# Reading Mutations in a Minibinder for a DinB Family Protein

A tryptophan on a loop marks the binding site of this target, a DinB family protein from Jeotgalibacillus, alongside other aromatic residues and several histidines. The binder is a 66-residue minibinder that meets the site with two helices and the loop between them. All structures here are computed, and each outcome comes from comparing modelled interfaces rather than from measurement.

Target sequence: MNKKEWFVHNETYLHWLNQLNTMDKDTFFAPLAEGKWSVAAIVSHLGAWDRYSLEERVPFVKEGASLSRYPDFQAFNQKAWDDAHSGKSREDIIREAVTQREKLIEKAKTFNEEQWNIRFTIGKQEMTFEEYITGFAEHDEHHMKQLSEKSHN

Starting binder: MPVLENLTEDEEEVYEELVEVYESFPDFLTRNQALVALDAIFEDKVGGDPKIKELLEELKEEVRKQ

Computed backbone of the complex, before any changes:
């Protein structure tokens, strides 16, 4: 996903997030199925990982950098779930996720084509900044597809 | 999902951790997060075991395919 494609993806993603404000509030907080997460938790963890990228990845992207290892993913995601079910409104959960993505977009907008292709390492995995953000965009598309396949009629 | 036999207690723990990461993709992890996590589990626990290394490489290949 090149820079232009990523900005187009983000237009679709932000539209999708804002449309979740029309979802029934009880449905928004209910598990999608037995033992699955709610839409609220899904949105919360998307925003939480955007904040992580903005704080722990983007400022440190340099050619050949060895970036910090990921936090424990189960604990990180559980914290996002807990935050989503802490008494926040549907509107606040969505607004927080929108805000984090908007901040990431504004920061990544300053990257030129060379910076978009900067190579770095996380653990033993070498990747470009493009591959890094493409993985998150694919993850966004996974959840957008997951929710579109689950009717709330 | 590969089934391994005759694992020690330590190898069984590593096997279970690898499977958990694999099963968390793509719902809870990006592809890169899964690949990084799989490498970290193997590196930290059971280096050089050929059965576990084969499982690791198979899971990474499955994650790359989607």
């Amino acid at each position: 996903m090149n820079k232009k494609e990523w900005f187009v993806h983000n237009e679709t993603y932000l539209h999708w997030l804002n449309q979740l404000n029309t979802m029934d509030k009880d449905t928004f907080f209910a598990p999608l199925a037995e033992g699955k997460w709610s839409v609220a938790a899904i949105v919360s963890h998307l925003g939480a990982w955007d904040r992580y990228s903005l704080e722990e990845r983007v400022p440190f992207v340099k050619e050949g950098a060895s970036l910090s290892r990921y936090p424990d993913f189960q604990a990180f995601n559980q914290k996002a779930w807990d935050d989503a079910h802490s008494g926040k409104s549907r509107e606040d959960i969505i607004r927080e996720a929108v805000t984090q993505r908007e901040k990431l977009i504004e920061k990544a907008k300053t990257f030129n084509e060379e910076q978009w292709n900067i190579r770095f390492t996380i653990g033993k995995q070498e990747m470009t900044f493009e591959e890094y953000i493409t993985g998150f965009a694919e993850h966004d598309e996974h959840h957008m597809k997951q929710l579109s396949e689950k009717s709330h009629n | 999902m590969p089934v391994l036999e005759n694992l020690t207690e330590d190898e069984e723990e590593v096997y279970e951790e690898l499977v958990e990461v694999y099963e968390s993709f793509p719902d809870f992890l990006t592809r890169n997060q899964a690949l990084v996590a799989l490498d970290a589990i193997f590196e930290d626990k059971v280096g050089g075991d050929p059965k576990i290394k084969e499982l690791l490489e198979e899971l990474k290949e499955e994650v790359r395919k989607q």

Each mutant is made from, and compared with, the best design so far, initially the starting binder. All mutations are in the binder.

## 1. F28Y, N32F and L35N

Loop residue Phe28 touches target Trp37 and Asn77. In helix 2, Asn32 hydrogen-bonds to target Tyr70 and touches Met127, while Leu35 meets target Gln125. Hypothetically, would these mutations make binding worse or better?

Prediction: Worse, so they are dropped. Tyr28 keeps its contacts, Phe32 trades the hydrogen bond for packing, and Asn35 has no steady partner. Either loss could matter, but no mutation is isolated.

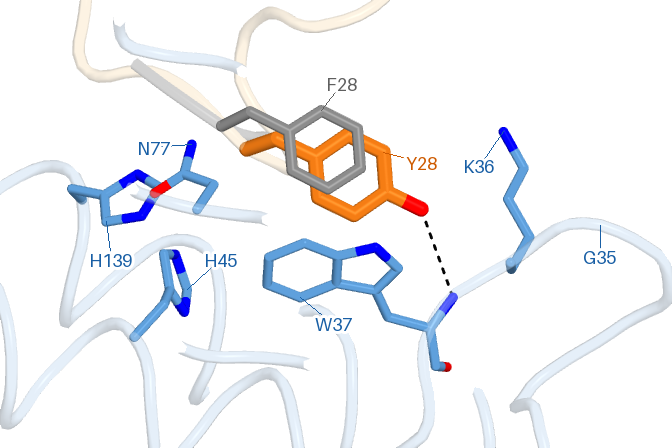
F28Y, with the old side chain gray, the new one orange, and target residues including Trp37 and Asn77 blue. Dashes in these pictures mark polar contacts in a single prediction; the text counts only contacts that most of the models share.

## 2. A40D

Ala40, in helix 2, only grazes target Arg69. What does A40D do to complex formation?

Prediction: Complex formation is favoured, and A40D is carried forward. Asp40 forms a salt bridge with target Arg69, and binder Asp44 gains one too. The paired negative charges probably suit this positive loop residue.

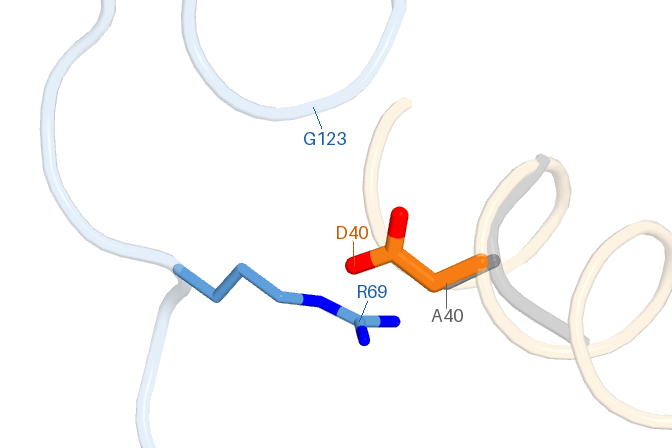
A40D with target Arg69 and Gly123.

## 3. E20K

Glu20, in helix 1, hydrogen-bonds to target Gln74. Is the binder improved by E20K?

Prediction: It appears not; little changes, and Glu20 stays. Lys20 also hydrogen-bonds to target Gln74 and rests against it. A neutral amide can partner either charge, which may explain the tolerance.

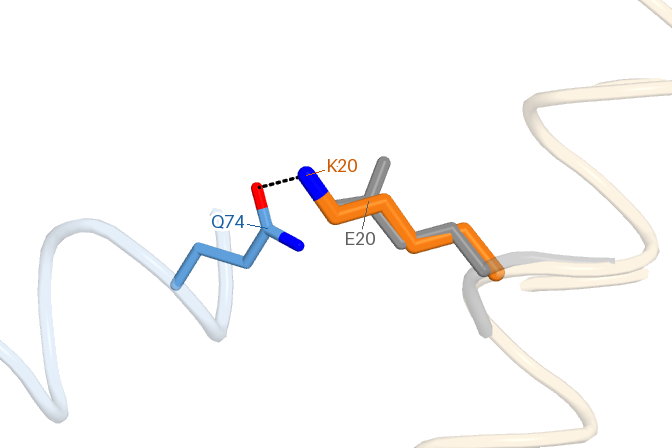
E20K with target Gln74.

## 4. P26S, F28Q and R31A

In the loop, Pro26 contacts target His139 and His142, and Phe28 lies against target Trp37. Arg31, in helix 2, forms a salt bridge with target Glu138. Would these mutations weaken or strengthen binding?

Prediction: Binding is expected to be much weaker, and none is kept. Ser26 retains proline's contacts, but the aromatic packing and the salt bridge vanish. Both losses plausibly contribute, as may a looser loop.

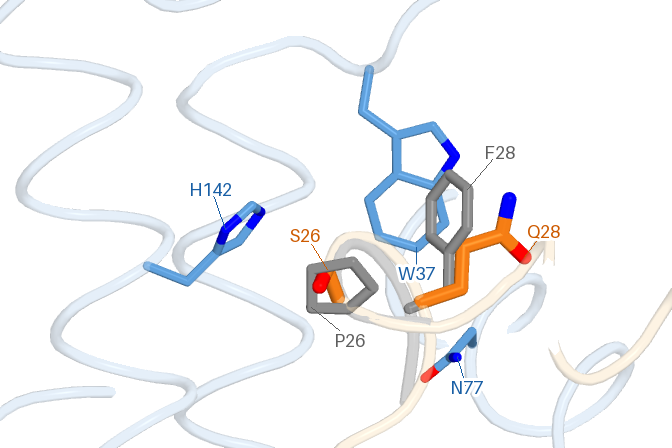
F28Q and P26S with target Trp37, Asn77 and His142.

## 5. P26H

Pro26 leans on target His142 and makes a backbone hydrogen bond with His139. How does P26H affect complex formation?

Prediction: It is disfavoured, so Pro26 stays. His26 has the same partners, so contacts do not explain the result. Proline's ring may help hold the loop in shape.

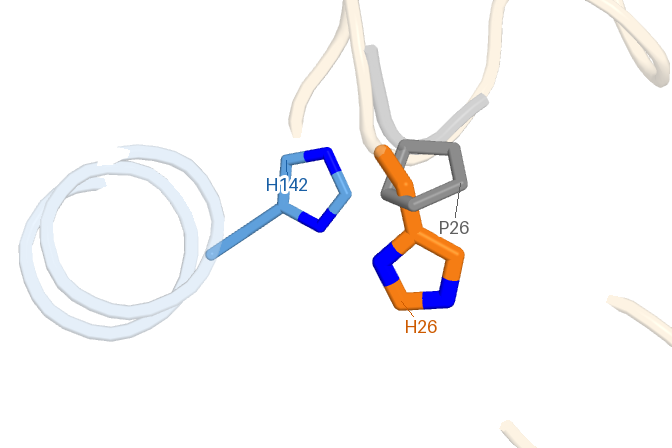
P26H with target His142.

## 6. D27N, F28Y and D39N

Loop residue Asp27 pairs with target Lys36 and hydrogen-bonds to His139, His142 and His143. Phe28 touches target Trp37, and Asp39, in helix 2, meets target Lys124 and Gln125. Do these mutations improve the binder?

Prediction: It appears not; modelled binding worsens, and they are dropped. Asn27 loses the salt bridge and the backbone bond to target His139, Asn39 leaves target Lys124, and Tyr28 keeps its contacts. Removing negative charges near lysines may be the cost.

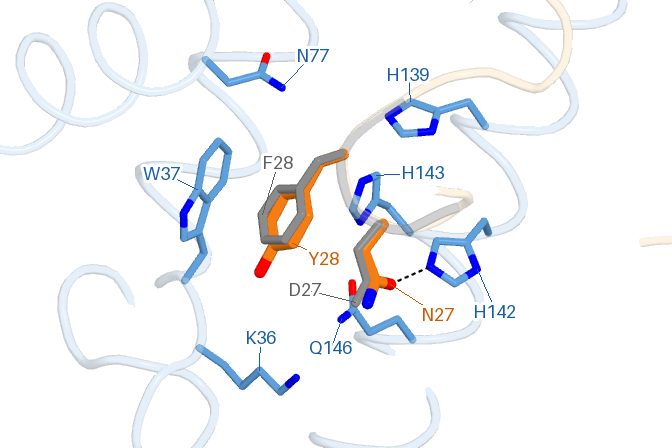
D27N and F28Y with target Lys36, Trp37, His139 and His142.

## 7. T30F, V36W and A37Y

Loop residue Thr30 touches target Gly135, Phe136 and His139. In helix 2, Val36 meets target Tyr70, Ile122 and Gln125, and Ala37 meets target Phe73. Would three aromatic replacements make binding worse or better?

Prediction: Worse, and none is kept. All three rings touch target Tyr70 and new hydrogen bonds form, but binder Gln33, Leu35 and Asp39 lose packing. The added bulk may unseat its neighbours.

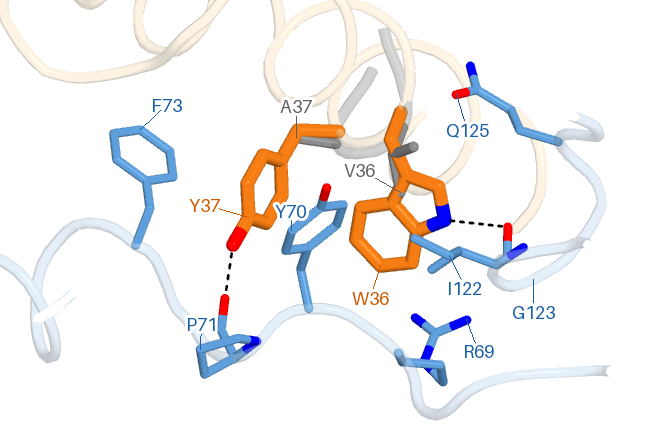
V36W and A37Y with target Tyr70, Pro71, Phe73 and Ile122.

## 8. N32P

Asn32, near the start of helix 2, rests against target Met127. What is the effect of N32P on complex formation?

Prediction: It is essentially unaffected, and the mutation is not adopted. Pro32 touches target Met127 and Gly135. Proline probably fits because a helix's first turn does not need its backbone NH groups for helical hydrogen bonds.

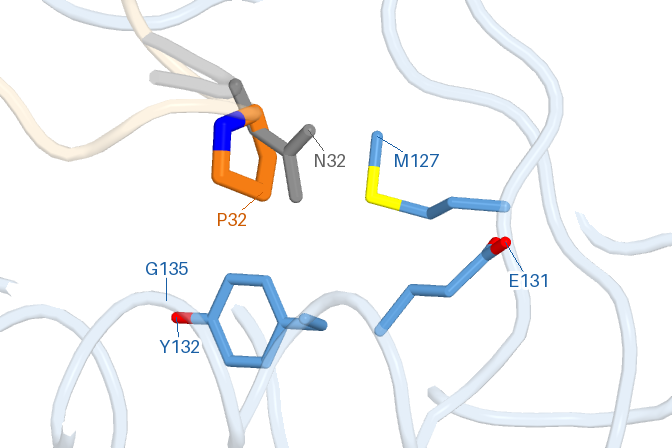
N32P with target Met127, Glu131, Tyr132 and Gly135.

## 9. L29Q

Leu29, in the loop, sits against target Phe73. Is the binder improved by L29Q?

Prediction: It appears not; computed binding worsens sharply, so Leu29 stays. The mutant cannot be placed reliably on the target. A polar amide is probably a poor substitute for leucine against an aromatic ring.

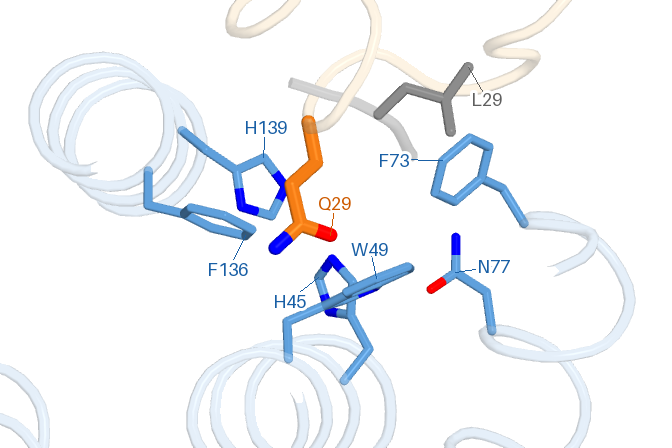
L29Q with target His45, Trp49, Phe73 and Phe136.

## 10. A37M

Ala37, in helix 2, touches target Phe73. Hypothetically, would A37M make binding worse or better?

Prediction: Neither, so the best design so far stands. Met37 reaches target Tyr70 as well, and binder Ser24 gains contact with target Phe73 while binder Gln33 loses it. These shifts may cancel out.

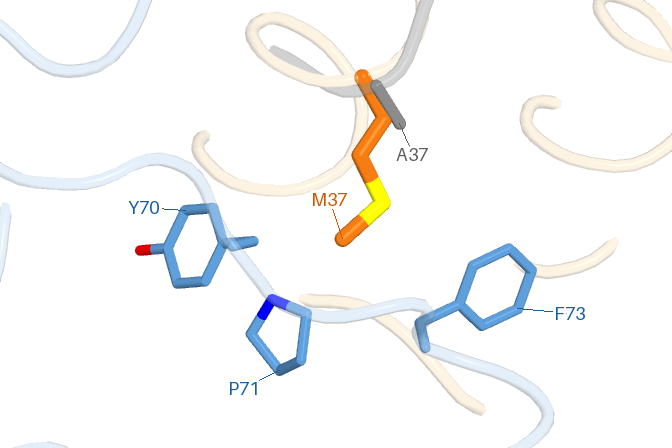
A37M with target Tyr70, Pro71 and Phe73.

## 11. P26K

Pro26 contacts target His139 and His142 from the loop. What does P26K do to complex formation?

Prediction: Complex formation is disfavoured, and Pro26 remains. Lys26 keeps both contacts, but binder Asp27 loses its salt bridge with target Lys36. As with histidine, lost loop rigidity is a plausible cause.

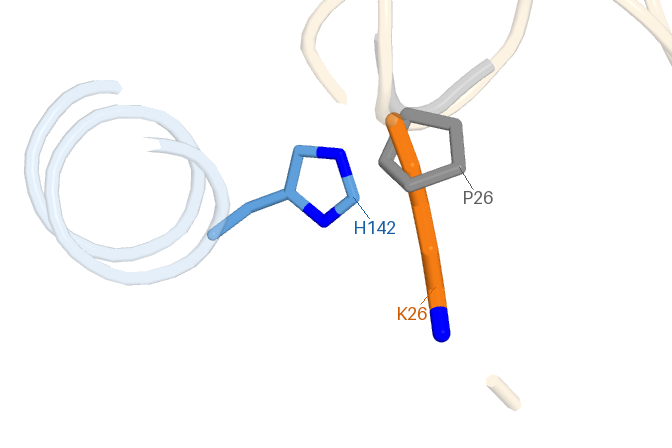
P26K with target His142.

## 12. D27E, Q33E and D44E

Loop residue Asp27 engages target Lys36, His139, His142 and His143. In helix 2, Gln33 touches target Tyr70 and Phe73, and Asp44 pairs with target Arg69. Do these glutamates improve the binder?

Prediction: It appears not; modelled binding is far worse, and they are dropped. Glu33 and Glu44 keep their partners. Glu27 exchanges the salt bridge for a hydrogen bond to target Gln146. Its extra length, or the new charge beside aromatic rings at position 33, could be responsible.

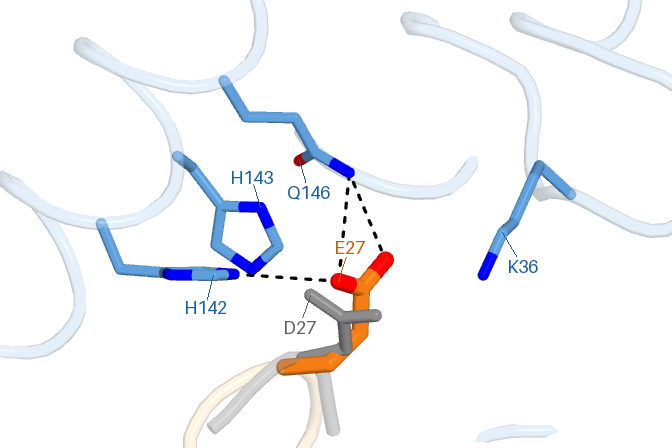
D27E with target Lys36, His142, His143 and Gln146.

## 13. P26N, L29Y and D40W

In the loop, Pro26 meets target His139 and His142, and Leu29 meets target Phe73. Asp40, in helix 2, pairs with target Arg69. Would these mutations make binding worse or better?

Prediction: Much worse, so none is kept. Asn26 moves its backbone bond to target His142, and Tyr29 still touches target Phe73. Trp40 gains aromatic neighbours but forfeits the salt bridge. The extra packing apparently cannot offset the other changes.

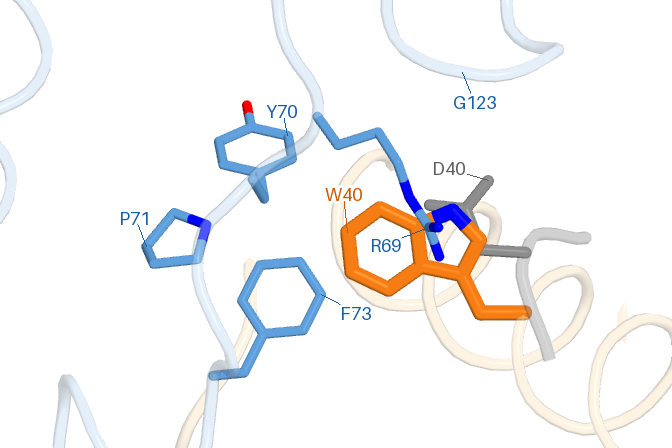
D40W with target Arg69, Tyr70 and Phe73.

## 14. L29A, A37G and D44S

Leu29 in the loop and Ala37 in helix 2 both touch target Phe73, while Asp44 pairs with target Arg69. How do these smaller residues affect complex formation?

Prediction: It is strongly disfavoured, and the mutant is dropped. No dependable bound arrangement emerges. Less nonpolar surface, a missing charge and a helix-loosening glycine could each contribute.

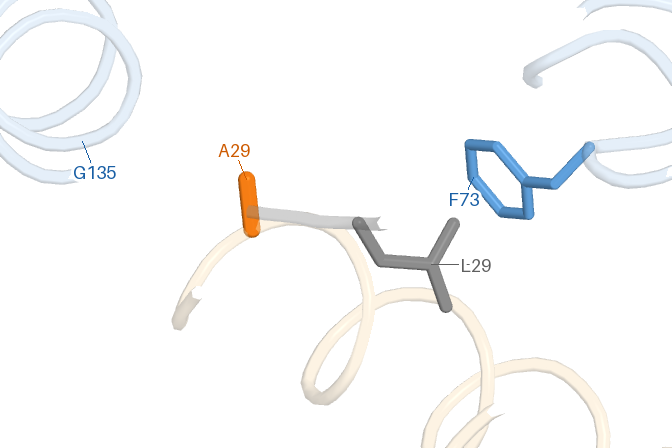
L29A, laid onto the earlier design's pose, with target Phe73 and Gly135.

## 15. P26Q, Q33N and L35G

Loop residue Pro26 contacts target His139 and His142. In helix 2, Gln33 touches target Tyr70 and Phe73, and Leu35 touches target Gln125. Is the binder improved by these mutations?

Prediction: It appears not; expected binding falls steeply, and none is kept. The binder's placement is too uncertain to read contacts. Losing proline and adding glycine may loosen both loop and helix.

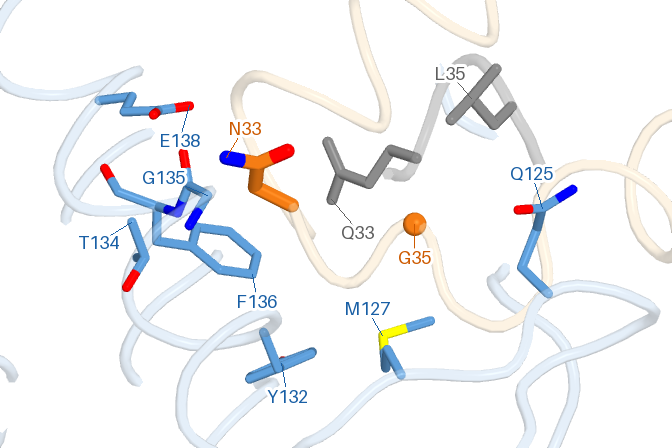
Q33N and L35G, laid onto the earlier design's pose, with target Gln125, Met127 and Phe136.

## 16. E20K, N32P and A37L

Glu20, in helix 1, hydrogen-bonds to target Gln74. In helix 2, Asn32 touches target Met127, and Ala37 touches target Phe73. Hypothetically, would these mutations make binding worse or better?

Prediction: Better, and all three join A40D. Lys20 rests against target Gln74, Pro32 adds target Gly135, and Leu37 meets target Phe73, as binder Ser24 now does. Fuller nonpolar packing may help. E20K and N32P changed little individually, but A37L is untested alone, so the gain may belong to the combination.

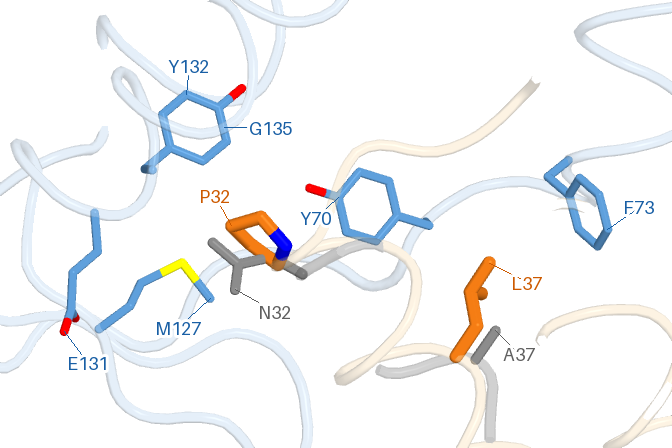
N32P and A37L with target Tyr70, Phe73, Met127 and Gly135.

## 17. D40V

Asp40, in helix 2, forms a salt bridge with target Arg69. What does D40V do to complex formation?

Prediction: It is disfavoured, so Asp40 stays. Val40 scarcely reaches the arginine, and a new salt bridge between binder Glu43 and target Lys124 apparently cannot compensate. This suggests that position 40 benefits from negative charge.

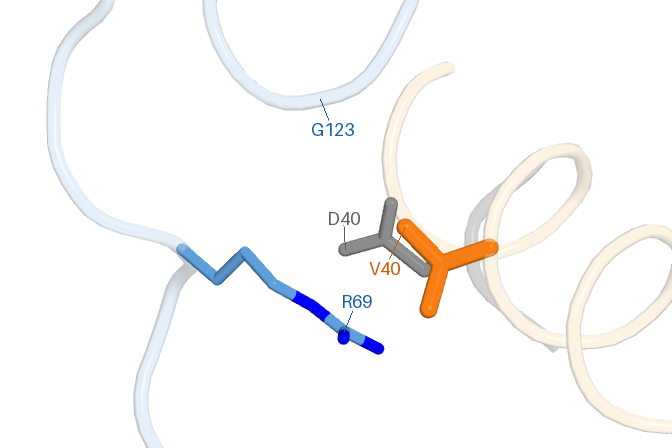
D40V with target Arg69 and Gly123.

## 18. D27P

Loop residue Asp27 hydrogen-bonds to target His142 and makes backbone bonds with His139 and His143. Is the binder improved by D27P?

Prediction: It appears not; computed binding is far worse, and Asp27 stays. The model finds no trustworthy placement. Proline removes the carboxylate and constrains the backbone, probably disrupting the bonds to these histidines.

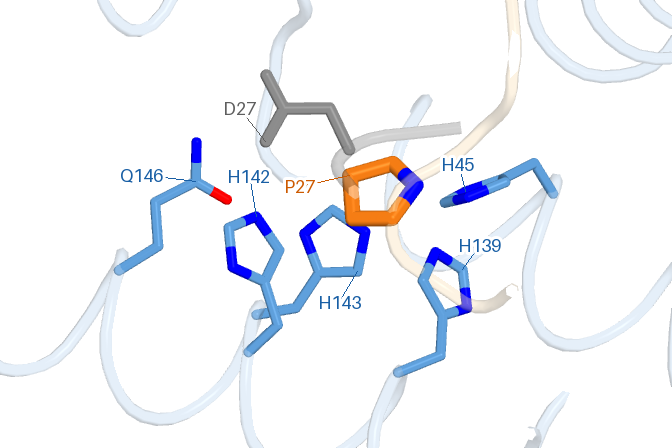
D27P, laid onto the earlier design's pose, with target His139, His142 and His143.

## The resulting design

The best design overall is mutant 16, carrying E20K, N32P, A37L and A40D. It is predicted to bind far better than the starting binder, and its interface is modelled with confidence.

Final binder: MPVLENLTEDEEEVYEELVKVYESFPDFLTRPQALVLLDDIFEDKVGGDPKIKELLEELKEEVRKQ

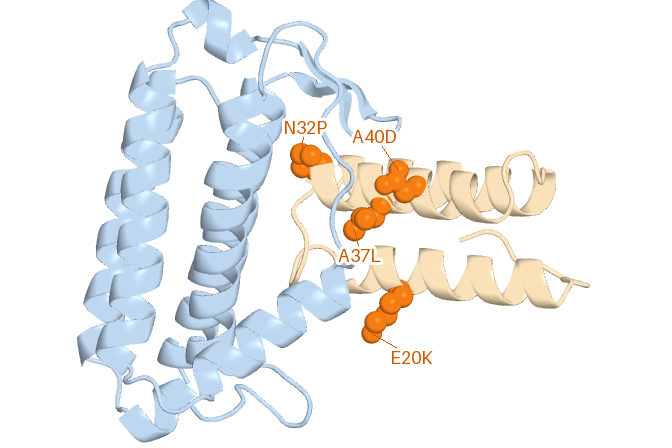
The final complex, with the target pale blue, the binder pale orange, and side chains changed from the start as orange spheres.

## What this target wants

The predictions favour preserving the binder's loop: rigid Pro26 and short, acidic Asp27 beside the target's histidines, and nonpolar Leu29 against target Phe73. Phe28 on target Trp37, Arg31 opposite target Glu138, and Leu35 and Val36 near target Gln125 also seem worth keeping, though that evidence comes only from combined mutations.

Along helix 2, they favour aspartates at positions 40 and 44 facing target Arg69. Leucine at 37 does well together with proline at 32 and lysine at 20, a position that tolerates either charge.

They argue against a polar side chain at 29, proline at 27, replacing Pro26, removing the charge at 40, and adding several bulky rings at once. Extra contacts alone do not ensure better predicted binding.